The target was a nucleotidyltransferase from Oscillospiraceae, or possibly one domain of it. Its binding site combined helices, strand residues and loops, and the binder was a helical minibinder of 81 residues.

Target sequence: MSVYTTNEIADKVRPIAEAYGIDKVYLFGSYARGEATENSDIDFYVEFSKPLGLRYCSFFSDIEESVGKSVDIITKDGLYNPVTLSMNEPLIKRILEERKCIYE

Starting binder sequence: PKNLTPKERVEAANRIFELLEIMAANPGSEENLAYALEALELVRDLGVTQKEGDLVLKLFKKNVQPKDVPIVERVFKEAMQ

Predicted complex (target, then binder):
Amino acid sequence: MSVYTTNEIADKVRPIAEAYGIDKVYLFGSYARGEATENSDIDFYVEFSKPLGLRYCSFFSDIEESVGKSVDIITKDGLYNPVTLSMNEPLIKRILEERKCIYE
Amino acid sequence: PKNLTPKERVEAANRIFELLEIMAANPGSEENLAYALEALELVRDLGVTQKEGDLVLKLFKKNVQPKDVPIVERVFKEAMQ
């Protein structure tokens, strides 16, 4: 397995994000920091205006199949959910510091 | 599966989605088992397709602790009956 460039990831994600009505996709984590290895997951942070419902699961599966690697997909509403907000503050800080926009 | 109104079906699907989003933001949290079990009750109530169930199960298993995966699988099997 190779380590993708940011542009390669963006090209794979674009048609899927368009199909699901996603507003923005960012990379964070090792891919955003330039520290990814061939075994690294690809970490995505996504924003959308309407809930995906169960389509969230097919969105996840389609992204994972497209990149051929394990992925993490963090949504804005999950990250900022009031129930878990205090637990999420370290992750929020990392995403704000690291994120690179690959789709909007 | 229950006889849900259209509004209740939308609410259940949105709650499952919210629980999946919370779990994804905190992978491996001890609390994720409880979130997965709540979501599985809603899966049973909705009467989702096998394809939908398999995808939801995949995400539950990804985000609970490894020791809890057998519990999630057992309850999933019951929810899909």
């Amino acid at each position: 397995m190779s380590v993708y460039t940011t542009n390669e990831i963006a090209d794979k994600v674009r048609p899927i994000a368009e199909a699901y009505g996603i507003d923005k996709v960012y990379l964070f984590g090792s891919y955003a920091r330039g520290e990814a290895t061939e075994n690294s997951d690809i970490d995505f942070y996504v924003e959308f205006s309407k809930p995906l419902g169960l389509r969230y699961c097919s969105f996840f599966s389609d992204i994972e199949e497209s990149v051929g690697k394990s992925v993490d997909i963090i949504t804005k509403d999950g990250l900022y959910n009031p129930v878990t907000l205090s637990m999420n503050e370290p992750l929020i800080k990392r995403i704000l510091e690291e994120r690179k926009c690959i789709y909007e | 599966p229950k006889n849900l109104t259209p509004k209740e079906r939308v609410e259940a699907a949105n709650r499952i989605f919210e629980l999946l989003e919370i779990m994804a933001a905190n992978p491996g949290s001890e609390e994720n088992l409880a979130y997965a079990l709540e979501a599985l009750e809603l899966v049973r109530d909705l009467g989702v397709t096998q394809k939908e169930g398999d995808l939801v199960l995949k995400l539950f298993k990804k985000n609970v602790q490894p020791k809890d995966v057998p519990i999630v699988e057992r309850v999933f099997k019951e929810a899909m009956q």

The binder's first helix lay against the target's Pro51 to Tyr56 stretch and reached across to Thr75 and Asn81. Its third helix ran along the target helix bearing Cys57, Phe60 and Glu64. All structures and outcomes here are a model's predictions, plausible but untested by experiment.

With binder glutamate 21 changed to asparagine, the starting design was predicted to be outperformed. Both side chains, on the first helix, packed against and hydrogen-bonded to target Thr75, but the glutamate also put a negative charge near target Asp77. Removing that repulsion probably helped, even though binder Ile22 lost touch with target Thr84. This design became the baseline.

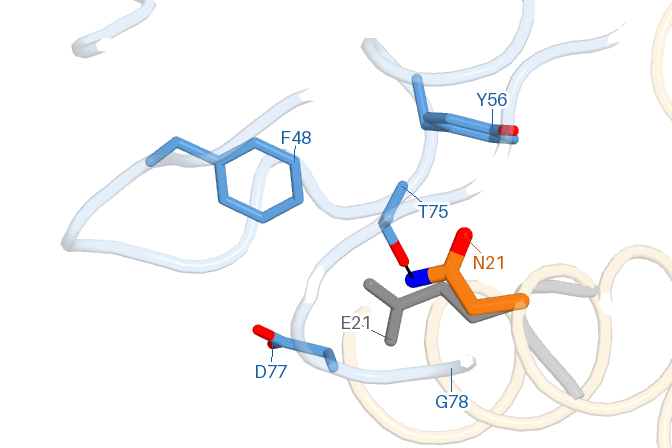
Glutamate 21 (gray) to asparagine (orange), with target residues including Thr75 and Asp77 in blue. The close-ups each come from a single predicted structure, whose polar contacts are dashed; some don't hold up in repeat predictions, and the text doesn't count them.

Lysine 62 to glycine was evaluated next, and the result was a far looser predicted binder. From the third helix, the lysine had leaned on target Phe60, hydrogen-bonded to the Val71 backbone and formed a salt bridge with Asp72. Glycine has no side chain to do any of this, and the model could not place the binder reliably. Lysine stayed.

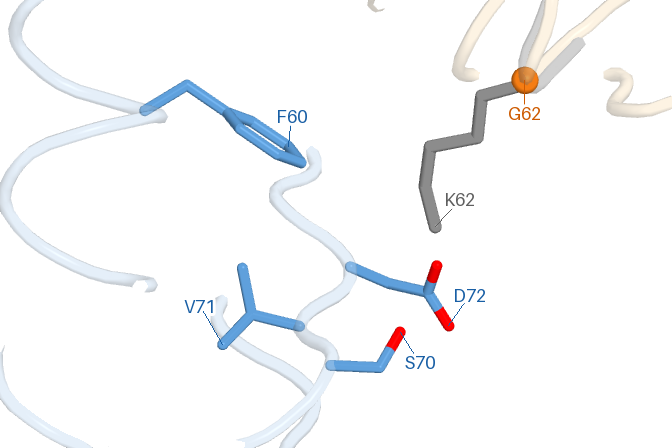
Lysine 62 to glycine, overlaid on the earlier pose beside target Phe60, Val71 and Asp72.

Where leucine 59 became threonine, predicted affinity fell sharply. The third-helix leucine had nestled among target Tyr56, Cys57 and Phe60. Threonine is shorter, more polar and less comfortable in a helix, so it presumably covered this hydrophobic patch poorly. No convincing complex emerged, and the substitution was dropped.

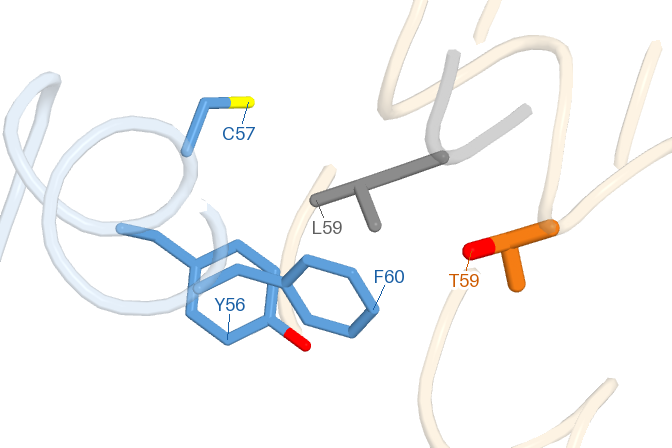
Leucine 59 to threonine, with target Tyr56, Cys57 and Phe60.

Isoleucine 22 to threonine on the first helix: computed binding was far below the baseline. Packing against target Asn81 gave way to a hydrogen bond with it and a contact with target Thr84, while binder Glu18 lost its own hydrogen bond to Asn81. The design seems to have given up a nonpolar contact merely to change Asn81's partner, and isoleucine was retained.

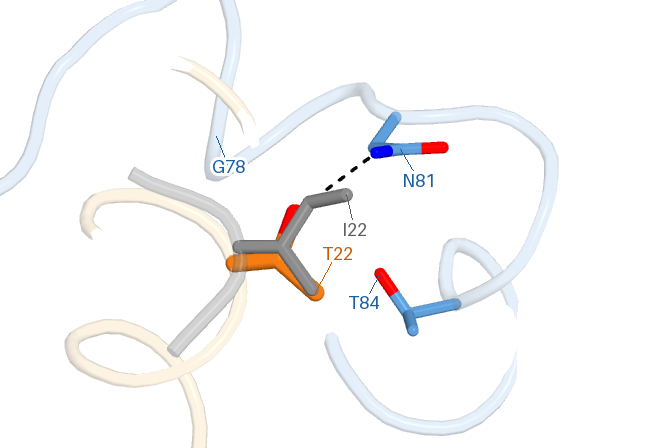
Isoleucine 22 to threonine, near target Asn81 and Thr84.

In this model, leucine 55 to glutamate appeared to leave the binder worse at binding. This third-helix position still rested on target Cys57, but now hydrogen-bonded to Ser58 instead of packing against it. The new bond may not have repaid the cost of stripping water from a carboxylate. The baseline stood.

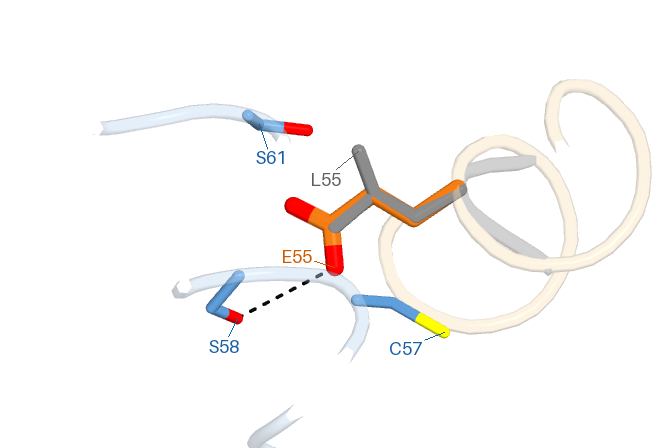
Leucine 55 to glutamate, facing target Cys57, Ser58 and Ser61.

Consider alanine 24 to glycine, which helped predicted binding. Either residue, on the first helix, only grazed target Ile73 and Ile74, but binder Asn21 gained packing against target Asp77. Losing the methyl group may have let the helix settle differently, though the local contacts offered little explanation. Gly24 joined Asn21 in the baseline.

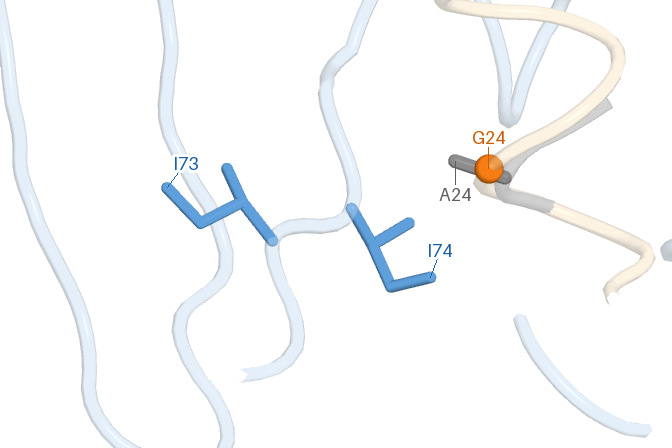
Alanine 24 to glycine, opposite target Ile73 and Ile74.

Once tyrosine 35 was changed to glutamate, the baseline remained much the better predicted binder. The tyrosine, on the second helix, had merely brushed target Val83 and Thr84, and the glutamate made no lasting contact. Binder Asn21 also lost its packing against target Asp77, as did binder Asn26 against target Met87, suggesting that the ring had braced the first helix.

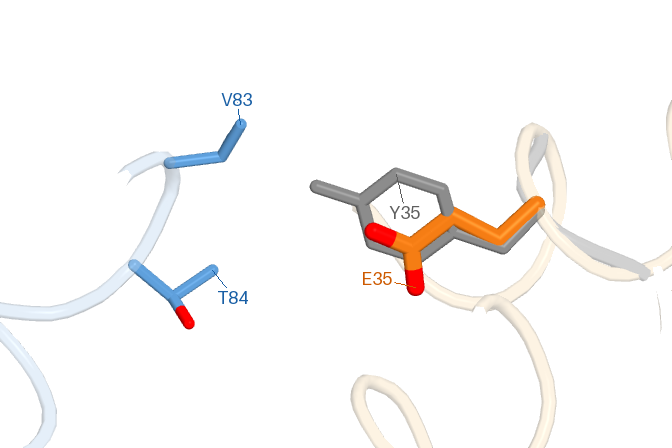
Tyrosine 35 to glutamate, with target Val83 and Thr84.

The next design carried lysine 58 to tyrosine, and it was modelled as about as tight a binder as the baseline. A salt bridge from the third helix to target Glu64 was replaced by a hydrogen bond to it and packing against both Glu64 and Phe60. The exchange apparently came out even, and lysine was kept.

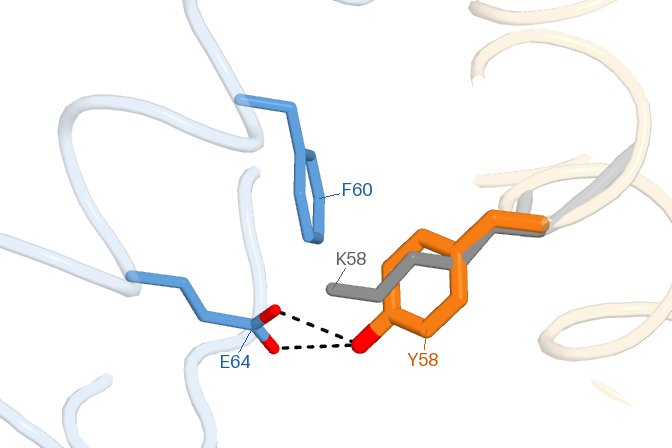
Lysine 58 to tyrosine, beside target Phe60 and Glu64.

Where alanine 13 to arginine, asparagine 26 to serine and leucine 55 to alanine were made together, predicted affinity declined. Binder Arg13, on the first helix, and Glu52 both gained packing against target Leu54. However, the loop serine lost the asparagine's contact with target Met87 and hydrogen bond to Asn88, while binder Ala55 hardly reached target Cys57 and let go of Ser58. The losses presumably outweighed the gains, though no single substitution could be blamed. None was kept.

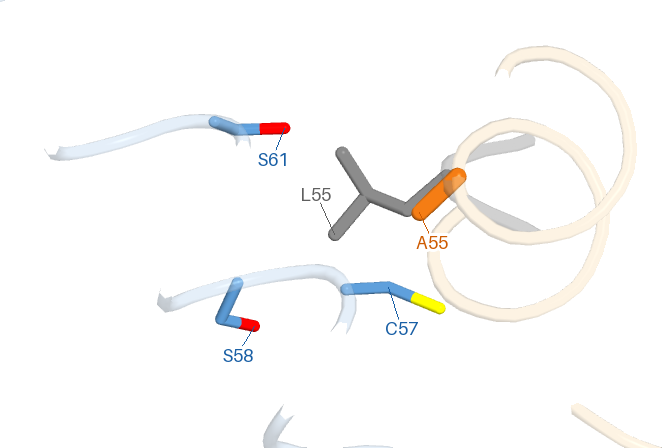
Leucine 55 to alanine, with target Cys57, Ser58 and Ser61.

Glutamate 31 to glutamine on the second helix: computed binding was roughly level with the baseline. Neither residue engaged the target consistently, so the charge there probably mattered little. The baseline was unchanged.

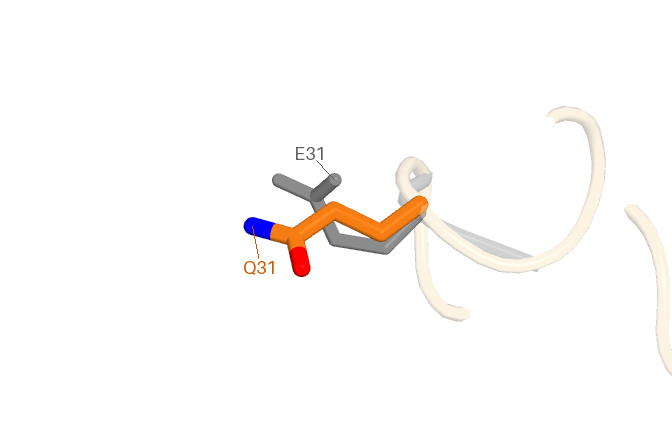
Glutamate 31 to glutamine, with no target residue near enough to draw.

In the model, leucine 55 to phenylalanine left the binder far worse at binding. Leucine had fitted against target Cys57 and Ser58, whereas this design found no dependable placement and was set aside. Taken with the glutamate and, less cleanly, the alanine, this suggested a spot suited to a medium-sized aliphatic side chain.

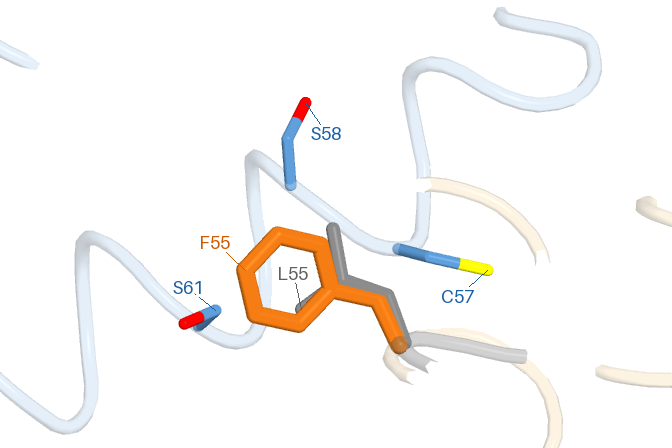
Leucine 55 to phenylalanine, overlaid on the earlier pose near target Cys57 and Ser58.

Then came valine 56 to phenylalanine, which hurt predicted binding badly. The third-helix valine had touched target Cys57; the ring reached Leu54 as well, and the binder shifted. Binder Ala13, Asn21 and Ile22 picked up target Leu54, Gly78 and Val83, respectively, but binder Asn14, Ile16 and Phe17 lost target Pro51, Leu54 and Phe48. The bulkier residue seems to have levered the first helix out of its seat, and it was not kept.

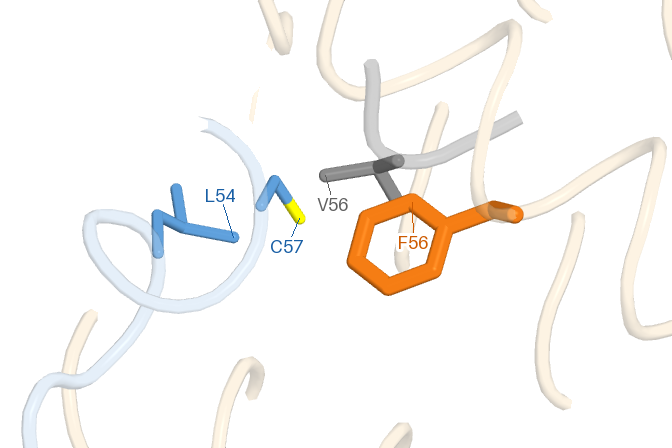
Valine 56 to phenylalanine, with target Leu54 and Cys57.

With valine 56 changed to leucine, the baseline was predicted to be the better binder by a wide margin. Valine's contact with target Cys57 gave way to an uncertain docking. Even this modest enlargement, which also moves the branch point, may have been too much for the space.

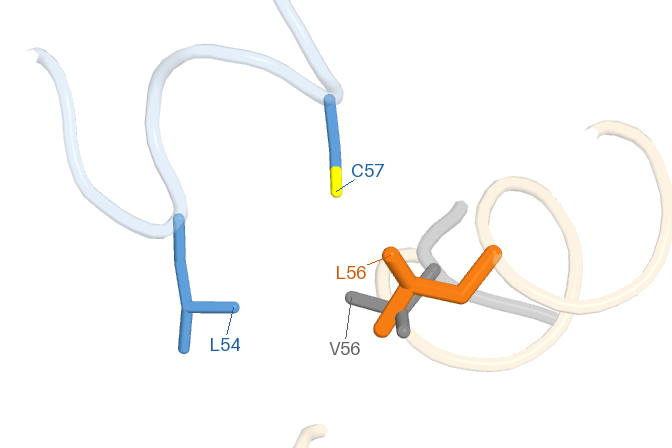
Valine 56 to leucine, beside target Leu54 and Cys57.

Glutamate 18 to aspartate, asparagine 21 to methionine and glutamate 52 to tryptophan were evaluated together, giving a far looser predicted binder. The shorter Asp18 lost the hydrogen bond to target Asn81. The methionine added packing against target Phe48 but gave up the hydrogen bond to Thr75, and the third-helix tryptophan settled on target Leu54. Binder Asn14, Asn26 and Val56 also came away from target Pro51, Met87 and Cys57, respectively. Added hydrophobic bulk apparently did not make up for these losses, and the whole set was discarded.

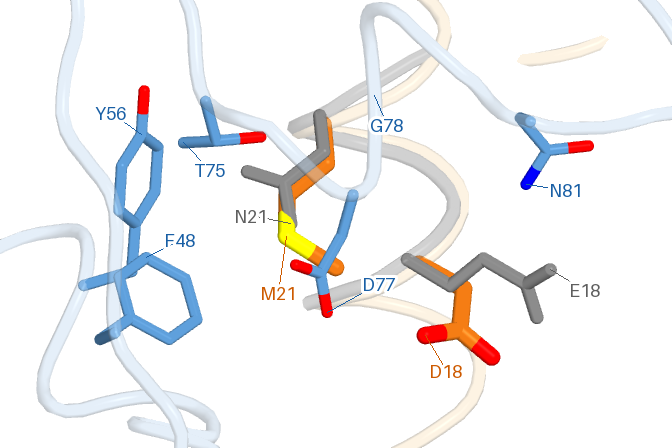
Asparagine 21 to methionine and glutamate 18 to aspartate, near target Phe48, Thr75, Asp77 and Asn81.

Where asparagine 26 to aspartate, glutamate 52 to proline and lysine 58 to phenylalanine were combined, expected affinity plunged. The original residues had met target Met87 and Asn88, skimmed Leu54 and paired with Glu64, respectively; the new design gave no trustworthy complex to compare. Proline may have disturbed the third helix, and phenylalanine cannot form a salt bridge, but the causes could not be separated. The baseline held.

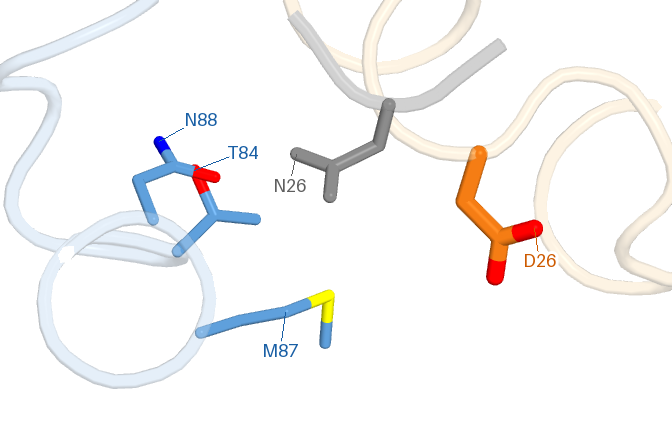
Asparagine 26 to aspartate, overlaid on the earlier pose by target Thr84, Met87 and Asn88.

Valine 56 to tyrosine on the binder: predicted binding was far down on the baseline. The model could not settle on a bound arrangement, again consistent with there being little room beside target Cys57 for anything larger than valine, which stayed.

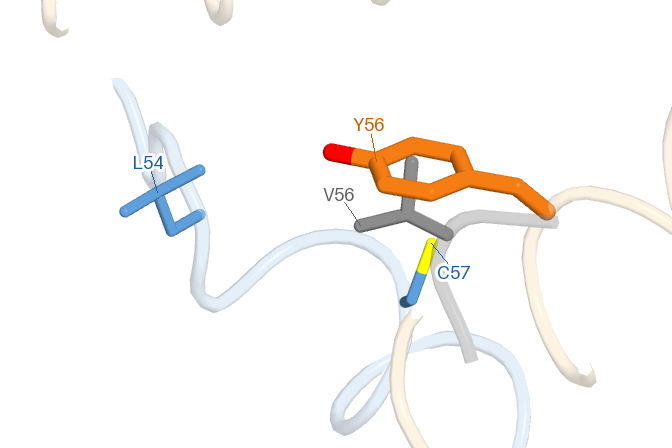
Valine 56 to tyrosine, facing target Leu54 and Cys57.

In this model, phenylalanine 17 to glutamate, asparagine 21 to glutamine and glutamate 52 to aspartate together appeared to leave the binder better at binding. On the first helix, Glu17 gave up the ring's contact with target Phe48 but still packed against Pro51, Leu52, Gly53 and Tyr56, and it added hydrogen bonds to the backbone of Leu52 and Gly53. A loop's free amide groups can be good partners for a carboxylate. Binder Gln21 lay against target Tyr56 and Thr75, without the earlier Thr75 hydrogen bond or Asp77 contact, and binder Asp52 now rested on target Leu54. The backbone bonds were a plausible contributor, but none of these substitutions was tested alone. All three were kept.

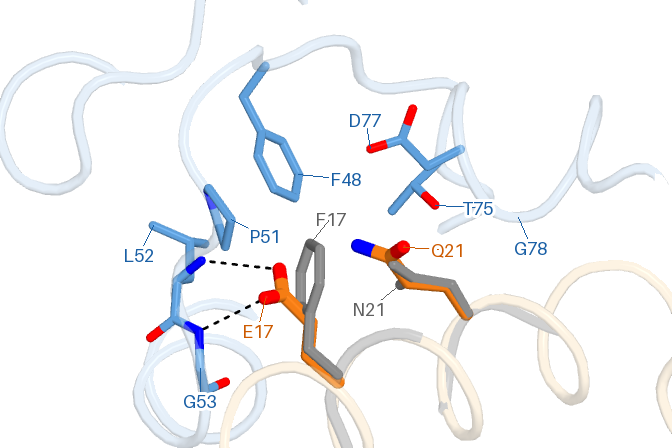
Phenylalanine 17 to glutamate and asparagine 21 to glutamine, with target Phe48, Pro51, Leu52, Gly53 and Thr75.

That design was the best overall, and it was predicted to bind far better than the start, with a confidently modelled interface. It differed from the starting binder in carrying Glu17, Gln21, Gly24 and Asp52.

Final binder sequence: PKNLTPKERVEAANRIEELLQIMGANPGSEENLAYALEALELVRDLGVTQKDGDLVLKLFKKNVQPKDVPIVERVFKEAMQ

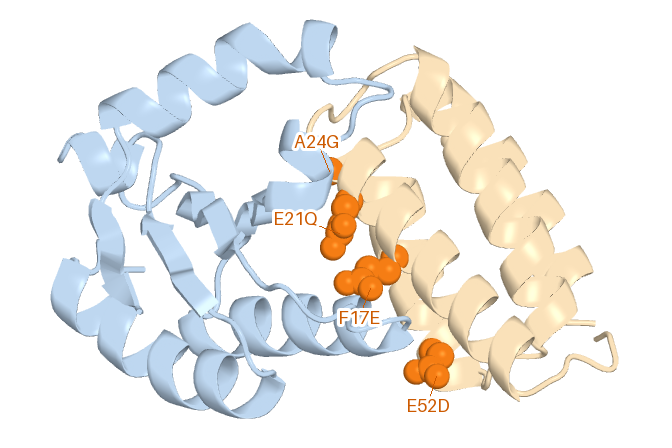
The final complex, with the target pale blue, the binder pale orange and the side chains that differ from the start as orange spheres.

Against this target, the predictions favored closely fitted aliphatic side chains on the binder's third helix: Leu55 and a compact Val56 around target Cys57, and Leu59 against target Tyr56 and Phe60. They also favored binder Lys62, long and positive enough to reach target Val71 and Asp72, while position 58 could meet target Glu64 with either lysine or tyrosine. On the first helix, Asn14, Ile16 and Leu20 covered target Pro51, Leu54 and Tyr56, and Glu18 and a nonpolar Ile22 engaged target Asn81. The preferred designs had a neutral amide at 21, glycine at 24 and, alongside Gln21 and Asp52, a glutamate at 17 bonding to the target's loop backbone. The predictions argued against enlarging binder position 56, placing an acid or an aromatic ring at 55, putting threonine at 22 or 59, removing the side chain at 62, or using glutamate at 21 or in place of Tyr35.